Client: How does a nanobody grip a helical surface where small hydrophobic patches lie among glutamates, lysines and an arginine? My target is a YezG family immunity protein from Eubacteriales.

Target sequence: MMNDKIYQLIFDAVSDFLPEEWTDLIVYLEHGEEAYSYCFYVKTHGKYIKCFDLNIPEEKLLAAFARIEKKVSTERNKLDKCWSNMTMIIDGNGNMKTDFDYTDLSRGNYHYKKAWKKKYLV

Starting nanobody: EVKLVESGGGLVQPGGSLRLSCAASGSVFRMVLMGWYRQTPGKQRDLVADIDIVDGTEYGDSVKGRFTISRDNTKNTVYLQMNSLKPEDTAVYYCYGRDRSLKRYWGQGTQVTVSS

Predicted starting complex, target first:
Amino acid sequence: MMNDKIYQLIFDAVSDFLPEEWTDLIVYLEHGEEAYSYCFYVKTHGKYIKCFDLNIPEEKLLAAFARIEKKVSTERNKLDKCWSNMTMIIDGNGNMKTDFDYTDLSRGNYHYKKAWKKKYLV
Amino acid sequence: EVKLVESGGGLVQPGGSLRLSCAASGSVFRMVLMGWYRQTPGKQRDLVADIDIVDGTEYGDSVKGRFTISRDNTKNTVYLQMNSLKPEDTAVYYCYGRDRSLKRYWGQGTQVTVSS
Repeated sequence: MMNDKIYQLIFDAVSDFLPEEWTDLIVYLEHGEEAYSYCFYVKTHGKYIKCFDLNIPEEKLLAAFARIEKKVSTERNKLDKCWSNMTMIIDGNGNMKTDFDYTDLSRGNYHYKKAWKKKYLV
Repeated sequence: EVKLVESGGGLVQPGGSLRLSCAASGSVFRMVLMGWYRQTPGKQRDLVADIDIVDGTEYGDSVKGRFTISRDNTKNTVYLQMNSLKPEDTAVYYCYGRDRSLKRYWGQGTQVTVSS
């Protein structure tokens, strides 16, 4: 079981990037052996915007993701079963939910990401 | 293609100082994160210090106040100034880095020995 404080650390790391008005935050943390794919989507004015489309300097996003990955990898390494993707969902009332996937993504993630977007970016 | 090249380890007496350096060669772009972990035999690698591309830093609890990490933005190089060294600082020190694709890199390691 991952330490409950990790979820607050993830939120704190991205919260400065969020627009003043937002209702939903969906964090995508995909873990591979040597690299990972991190992003988030924020719902504002009724639509989801990907973090890289929020007019944030790319280096600030990458630094934040590197810091998140460092903490997440420490906690993930303590688990009996290592997830390949974690989805963290925060709604406009402050409720938080996490989902874990164990699908093998080492040979590609295109279809996984497509299905993920349909599931979560509602 | 990216290599992390460490230097500056060695033998030093308690209370002494050492300066480690690590250069990321083979990268056109600056590394997003660079720093140092250390390992004693039979134990996991522990964070010593790191610095990110926007100059954020983090230190392991046991080295705060004694060690300082810095970087040269023009050379893709980080430096670890280690002051007030103690025998418990004896370890292999590994340079660690992440490129812009967030791929992980480790150096070969350099031995630091603090002993009379």

Consultant: It has to cover the nonpolar patches while giving nearby charges a partner or access to water. Every structure and outcome here is computed, and none is measured. Numbering runs sequentially along each chain, without an antibody scheme.

Client: The first candidate swaps the binder's D to H at position 52 and R to K at position 100. Is it true that binding would be unaffected?

Consultant: No, predicted binding drops sharply, and no reliable complex emerges. In the starting design, D52 in CDR2 touches the target's A63 and forms a salt bridge with its R67. R100 in CDR3 pairs with the target's E58 and E59 and rests on L62. Histidine gives up a negative charge and lysine shortens a positive side chain; either could contribute.

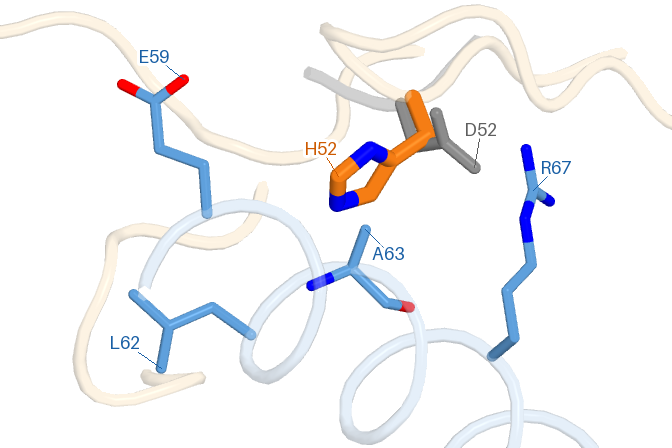
D to H at position 52, laid onto the earlier pose near target E59, L62, A63 and R67, with the old side chain gray, the new one orange and target residues blue. In every panel, a dashed line is a polar contact in that particular model; the text counts only contacts that most of the models share.

Client: Would I to V at position 51, with R to I at position 98, compromise the hold?

Consultant: Unlikely; the predicted hold tightens, making this the running best. Position 51 only grazes the target's R67 either way. Position 98 in CDR3 trades a salt bridge with the target's E69 for packing on A66, while the binder's R104 takes over E69. Covering a nonpolar spot while keeping that charge paired plausibly helps, though the swaps aren't separated.

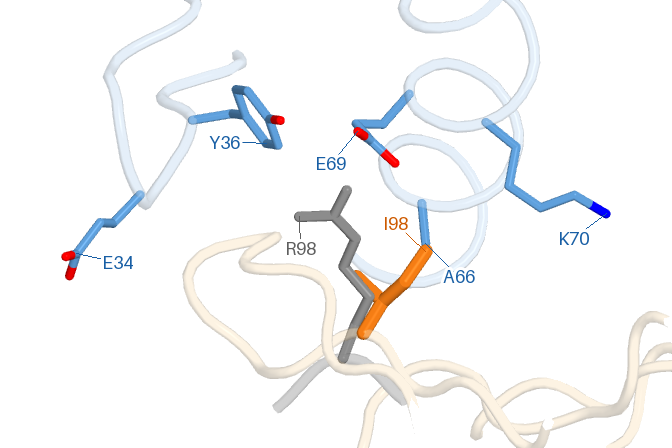
R to I at position 98, with target A66, E69 and K70.

Client: Claim: S to R at position 101 makes a better binder than the running best. Agree or disagree?

Consultant: Disagree; it's predicted to be about equal, so it isn't kept. Arginine adds packing on the target's A35, but the hydrogen bond to its Y36 runs between backbones, and either residue supplies that.

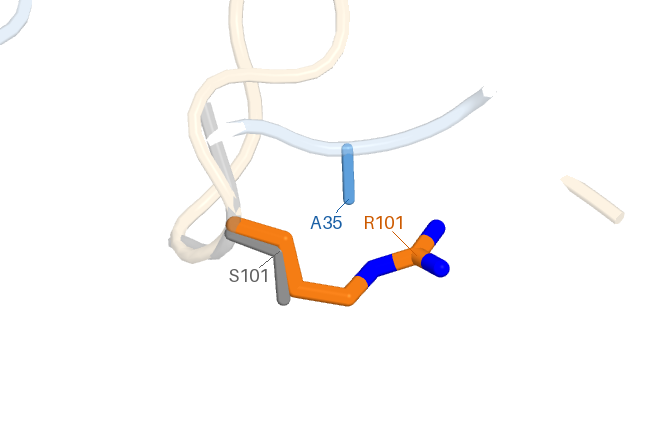
S to R at position 101, beside target A35.

Client: Does G to P at position 56 strengthen or weaken the complex?

Consultant: It weakens the predicted complex greatly. The backbone hydrogen bond to the target's R67 survives, so contacts don't explain the loss. Proline's ring may restrict a CDR2 shape that glycine adopts easily.

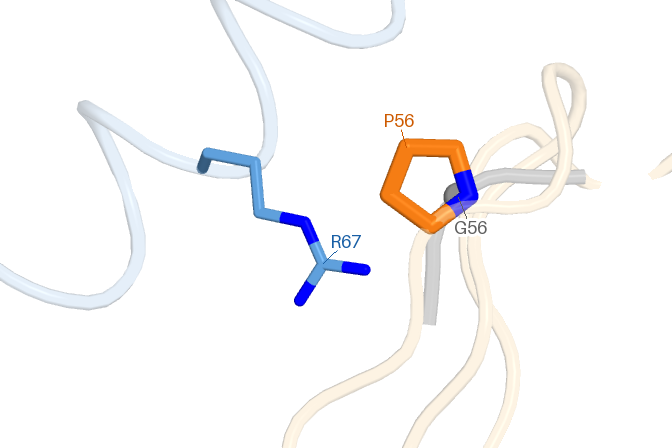
G to P at position 56, beside target R67.

Client: Is it true that Y to L at position 96, with S to R at position 101, would leave binding unaffected?

Consultant: Yes, essentially unaffected in the prediction, and the running best stays. Leucine loses tyrosine's packing on the target's K70, and the binder's I98 slips off A66. Position 101 keeps its backbone bond to the target's Y36. The contacts don't show what offsets those losses.

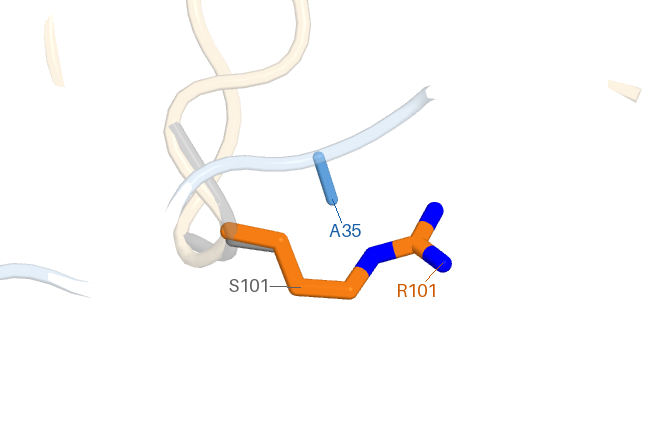
S to R at position 101, near target A35.

Client: Take V to I at position 51, D to S at position 52, V to T at position 54 and S to R at position 101. Would they compromise the hold?

Consultant: Yes, the predicted hold is weaker. Positions 51, 54 and 101 keep much the same contacts, with threonine still against the target's E59 and K60. S52, however, hardly reaches the target's A63 and R67, and the salt bridge is gone. That missing charge is the likeliest cause, though it isn't isolated.

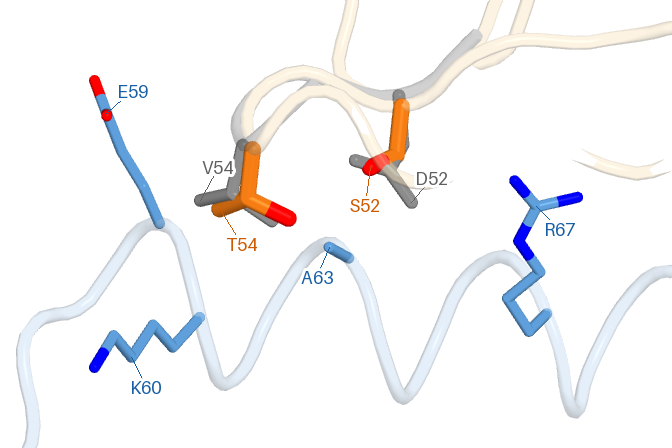
V to T at position 54 and D to S at position 52, with target E59, K60, A63 and R67.

Client: Claim: V to H at position 32, D to L at position 50, G to A at position 56 and K to R at position 103 together beat the running best. Agree?

Consultant: Disagree; predicted binding is far worse, with no dependable pose. In the running best, V32 rests on the target's L62, D50 pairs with its R67 and K70, G56 bonds to R67, and K103 touches E34. Losing the acid or crowding L62 could hurt, but no swap can be singled out.

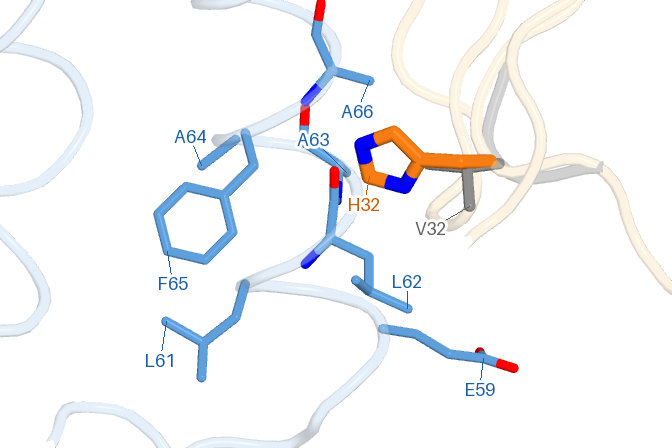
V to H at position 32, laid onto the earlier pose near target L62, A63, F65 and A66.

Client: Does R to Q at position 104 strengthen or weaken the complex?

Consultant: It strengthens the predicted complex and becomes the running best. The salt bridge with the target's E69 gives way to a hydrogen bond and packing on that residue, and the binder's V32 now reaches A66. A shorter, neutral partner may let the nanobody sit more snugly.

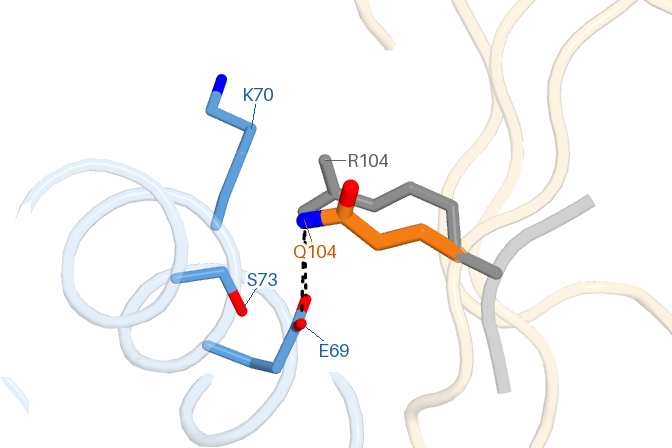
R to Q at position 104, with target E69, K70 and S73.

Client: Consider F to S at position 29, E to D at position 58, Y to L at position 96 and S to R at position 101. Would binding be unaffected?

Consultant: No, predicted binding rises, and all four swaps enter the running best. Position 29 has no lasting target contact either way. The binder's shorter D58 gives up salt bridges to the target's R67, K70 and K71. Yet K70 gains packing from the binder's L33 and I98 and a hydrogen bond from framework Y37, while L96 still touches it. R101 adds a hydrogen bond to the target's E34 backbone. Better enclosure of K70 may explain the gain, but the credit belongs to the set.

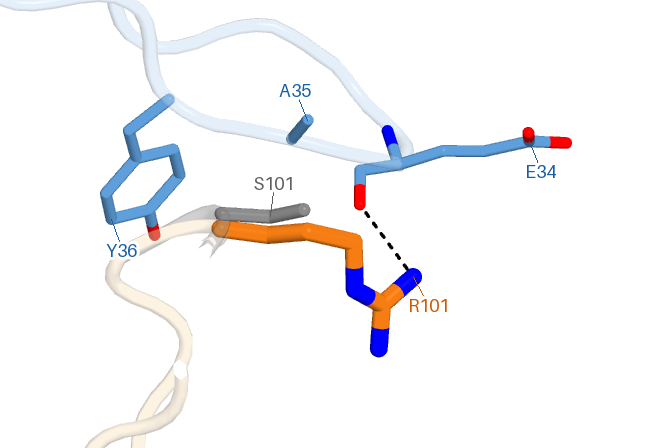
S to R at position 101, with target E34, A35 and Y36.

Client: Would I to L at position 98 compromise the hold?

Consultant: Yes, severely, according to the prediction. Isoleucine packs on the target's A66 and K70, whereas leucine keeps only A66, and the binder's R101 loses its bond to the target's E34. These side chains are isomers, so the position of the branch seems to matter.

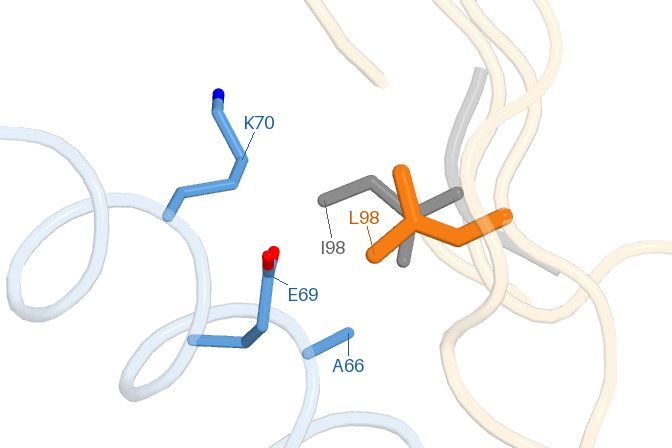
I to L at position 98, with target A66, E69 and K70.

Client: Claim: V to Y at position 51, D to W at position 52, I to F at position 98 and K to V at position 103 make a better binder. Agree?

Consultant: Disagree; it's predicted to bind far worse, and no credible pose appears. Aromatic rings replace V51, which skims the target's R67, D52, which pairs with it, and I98, which fits against A66 and K70. The binder also gives up K103, which bonds to the target's E33 backbone and touches Y36. Crowding and lost charge are both plausible causes.

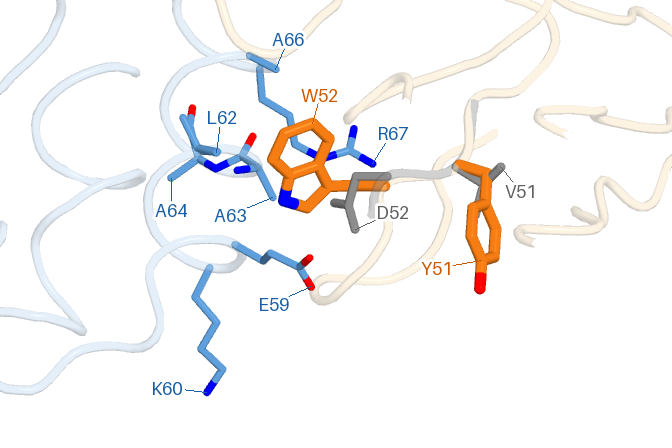
D to W at position 52 and V to Y at position 51, laid onto the earlier pose near target A63, A66 and R67.

Client: Does L to F at position 33, with R to W at position 100, strengthen or weaken the complex?

Consultant: It weakens it in the prediction. F33 in CDR1 adds the target's A66 to leucine's contacts with R67 and K70, but W100 loses the salt bridge to the target's E58 and scarcely meets L62. The binder's V32, D50 and R101 also lose contacts with the target's A66, K70 and E34, respectively. The added bulk may unsettle its neighbours.

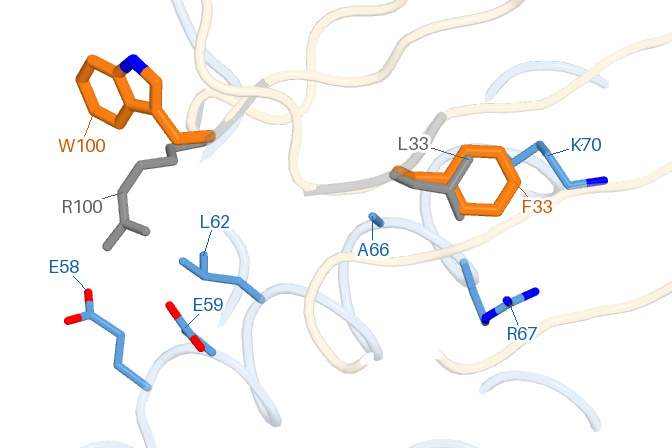
L to F at position 33 and R to W at position 100, with target E58, L62, A66, R67 and K70.

Client: Is it true that V to I at position 32, with R to S at position 100, would leave binding unaffected?

Consultant: Yes, predicted binding is essentially level, so the running best stands. Isoleucine covers the target's L62 and A66 as valine does. Serine loses arginine's contacts with the target's E58 and L62, and the binder's L33 leaves K70. R100 therefore looks dispensable, unless I32 compensates.

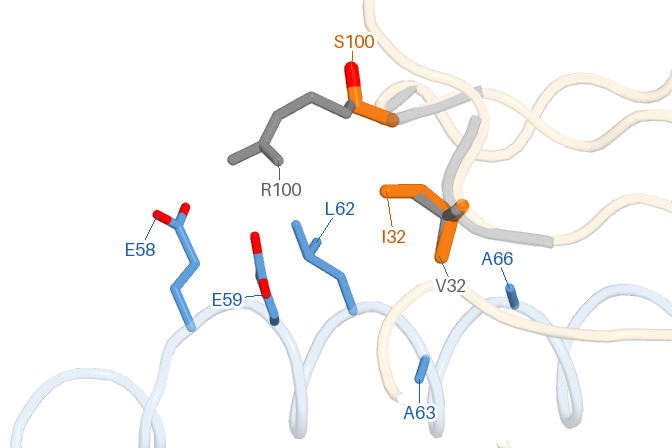
V to I at position 32 and R to S at position 100, with target E58, L62 and A66.

Client: Would V to S at position 32 compromise the hold?

Consultant: Yes, the predicted hold loosens. Serine still touches the target's L62 but misses A66. The binder's L33 loses K70, although its I53 gains A63. A small polar group probably covers this hydrophobic patch poorly.

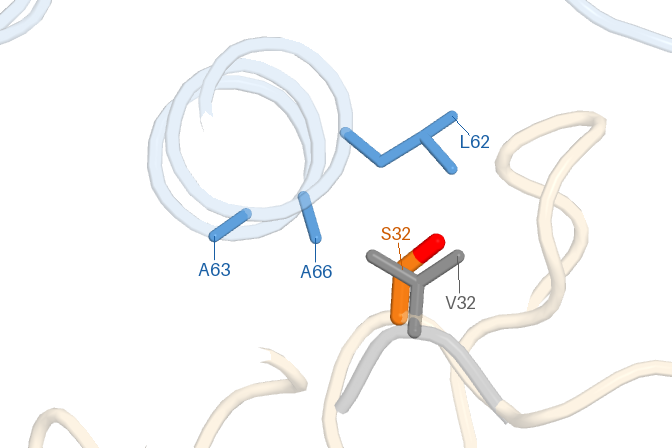
V to S at position 32, with target L62, A63 and A66.

Client: Claim: D to V at position 58 improves on the running best. Agree?

Consultant: Disagree; predicted binding is about equal, and the swap isn't kept. Either residue just brushes the target's R67, though the binder's R100 comes off L62. An acid this peripheral apparently contributes little.

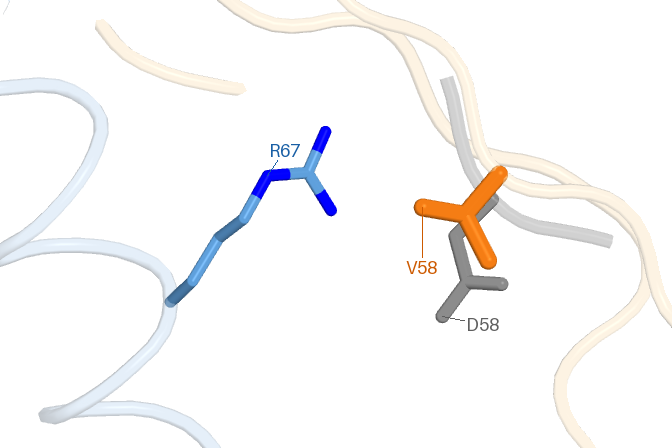
D to V at position 58, near target R67.

Client: Does L to Q at position 33, with I to R at position 53, strengthen or weaken the complex?

Consultant: It weakens the predicted complex drastically, leaving no trustworthy pose. In the running best, L33 lies against the target's R67 and K70, and I53 against its E59. Charged side chains have hydrocarbon stems, which may suit these nonpolar partners better, but either swap could be responsible.

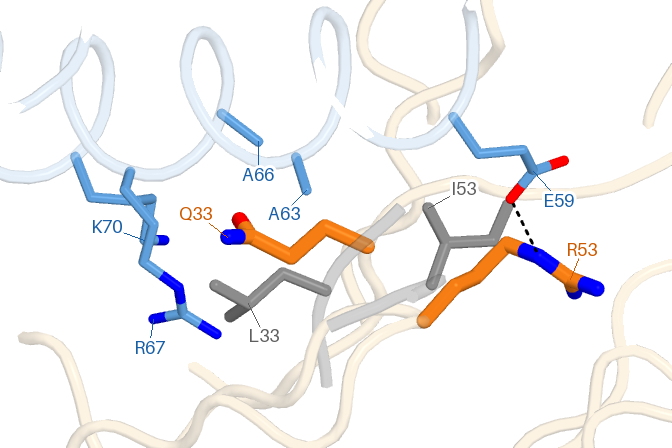
L to Q at position 33 and I to R at position 53, laid onto the earlier pose near target E59, R67 and K70.

Client: Is it true that D to Y at position 50 would leave binding unaffected?

Consultant: No, predicted binding falls steeply. Aspartate forms salt bridges with the target's R67 and K70; tyrosine only hydrogen-bonds to and packs on R67. The binder's L33 also loses K70, and its R101 loses E34. A compact negative charge seems to be what these basic residues need.

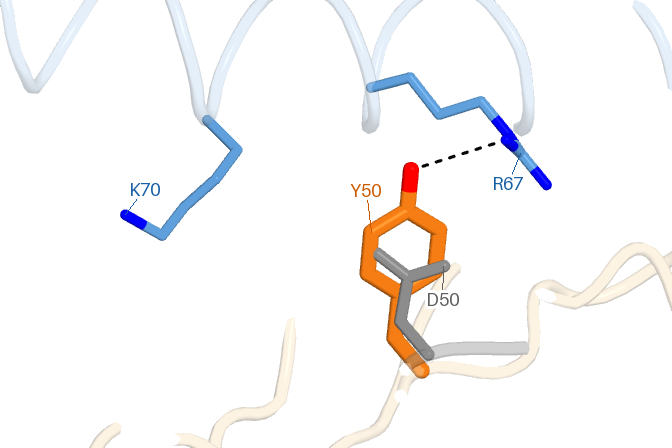
D to Y at position 50, with target R67 and K70.

Client: Would L to F at position 96, with K to L at position 103, compromise the hold?

Consultant: Unlikely; the predicted hold stays about the same, and the running best is unchanged. F96 still packs on the target's K70. L103 loses the bond to the target's E33 backbone but rests on A35 and Y36. That packing may offset the binder's L33 and Y37 leaving K70 and its R101 leaving E34.

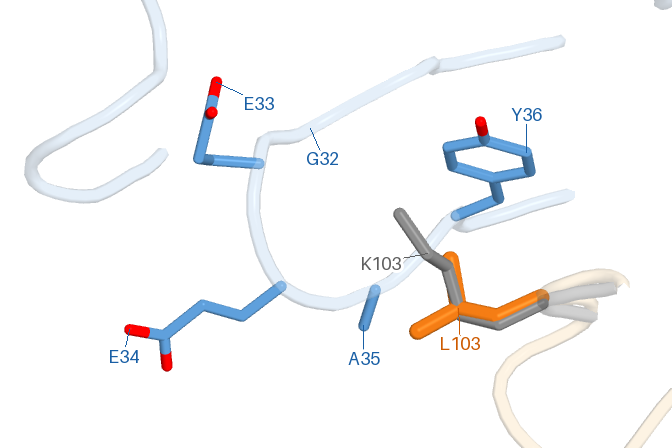
K to L at position 103, with target E33, A35 and Y36.

Client: Claim: D to N at position 52, with V to P at position 54, makes a better binder. Agree?

Consultant: Disagree; it's predicted to be far worse, with no convincing complex. Asparagine keeps aspartate's size but lacks the charge that pairs with the target's R67. Proline replaces a valine resting on the target's E59 and K60 and could distort CDR2. Their effects can't be separated.

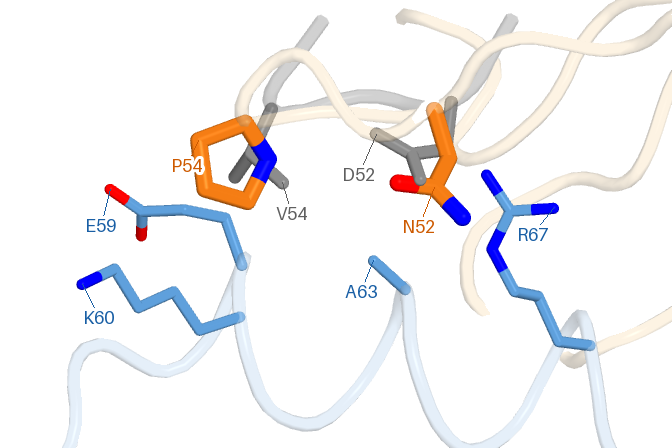
V to P at position 54 and D to N at position 52, laid onto the earlier pose near target E59, K60, A63 and R67.

Client: Which design comes out best overall?

Consultant: The one carrying S29, V51, D58, L96, I98, R101 and Q104. It is predicted to bind far better than the start, with a confidently modelled interface.

Final sequence: EVKLVESGGGLVQPGGSLRLSCAASGSVSRMVLMGWYRQTPGKQRDLVADVDIVDGTDYGDSVKGRFTISRDNTKNTVYLQMNSLKPEDTAVYYCLGIDRRLKQYWGQGTQVTVSS

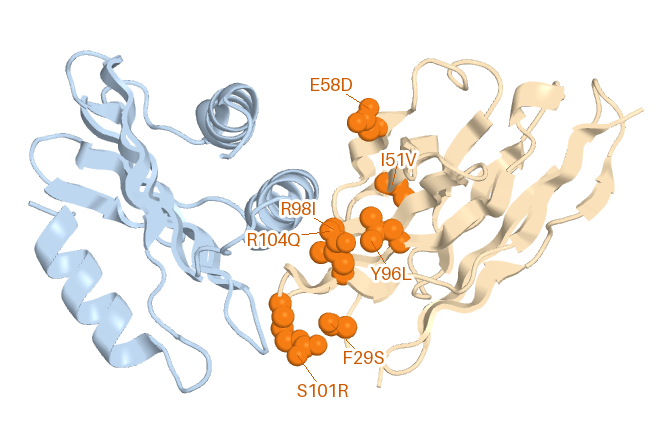
The whole final complex, with the target pale blue, the binder pale orange and side chains that differ from the start as orange spheres.

Client: What does this target want from a binder?

Consultant: The predictions favor aspartates at binder positions 50 and 52, facing the target's K70 and R67. The case for D50 is direct; D52 changes only alongside other swaps, but every such candidate fares worse.

They also favor closely fitting aliphatic groups: valine or perhaps isoleucine at 32 over the target's L62 and A66, isoleucine at 98 against A66 and K70, and probably leucine at 33. Glutamine beats arginine at 104, opposite the target's E69. The binder's L102, never varied, lies against the target's Y36, Y38 and F65, while position 101 bonds to Y36 through its backbone. Binder positions 58, 96, 100 and 103 appear more forgiving.

The predictions argue against removing the central acids, proline at 56, serine at 32, leucine at 98 and, less certainly, aromatic bulk at 33, 52 or 98.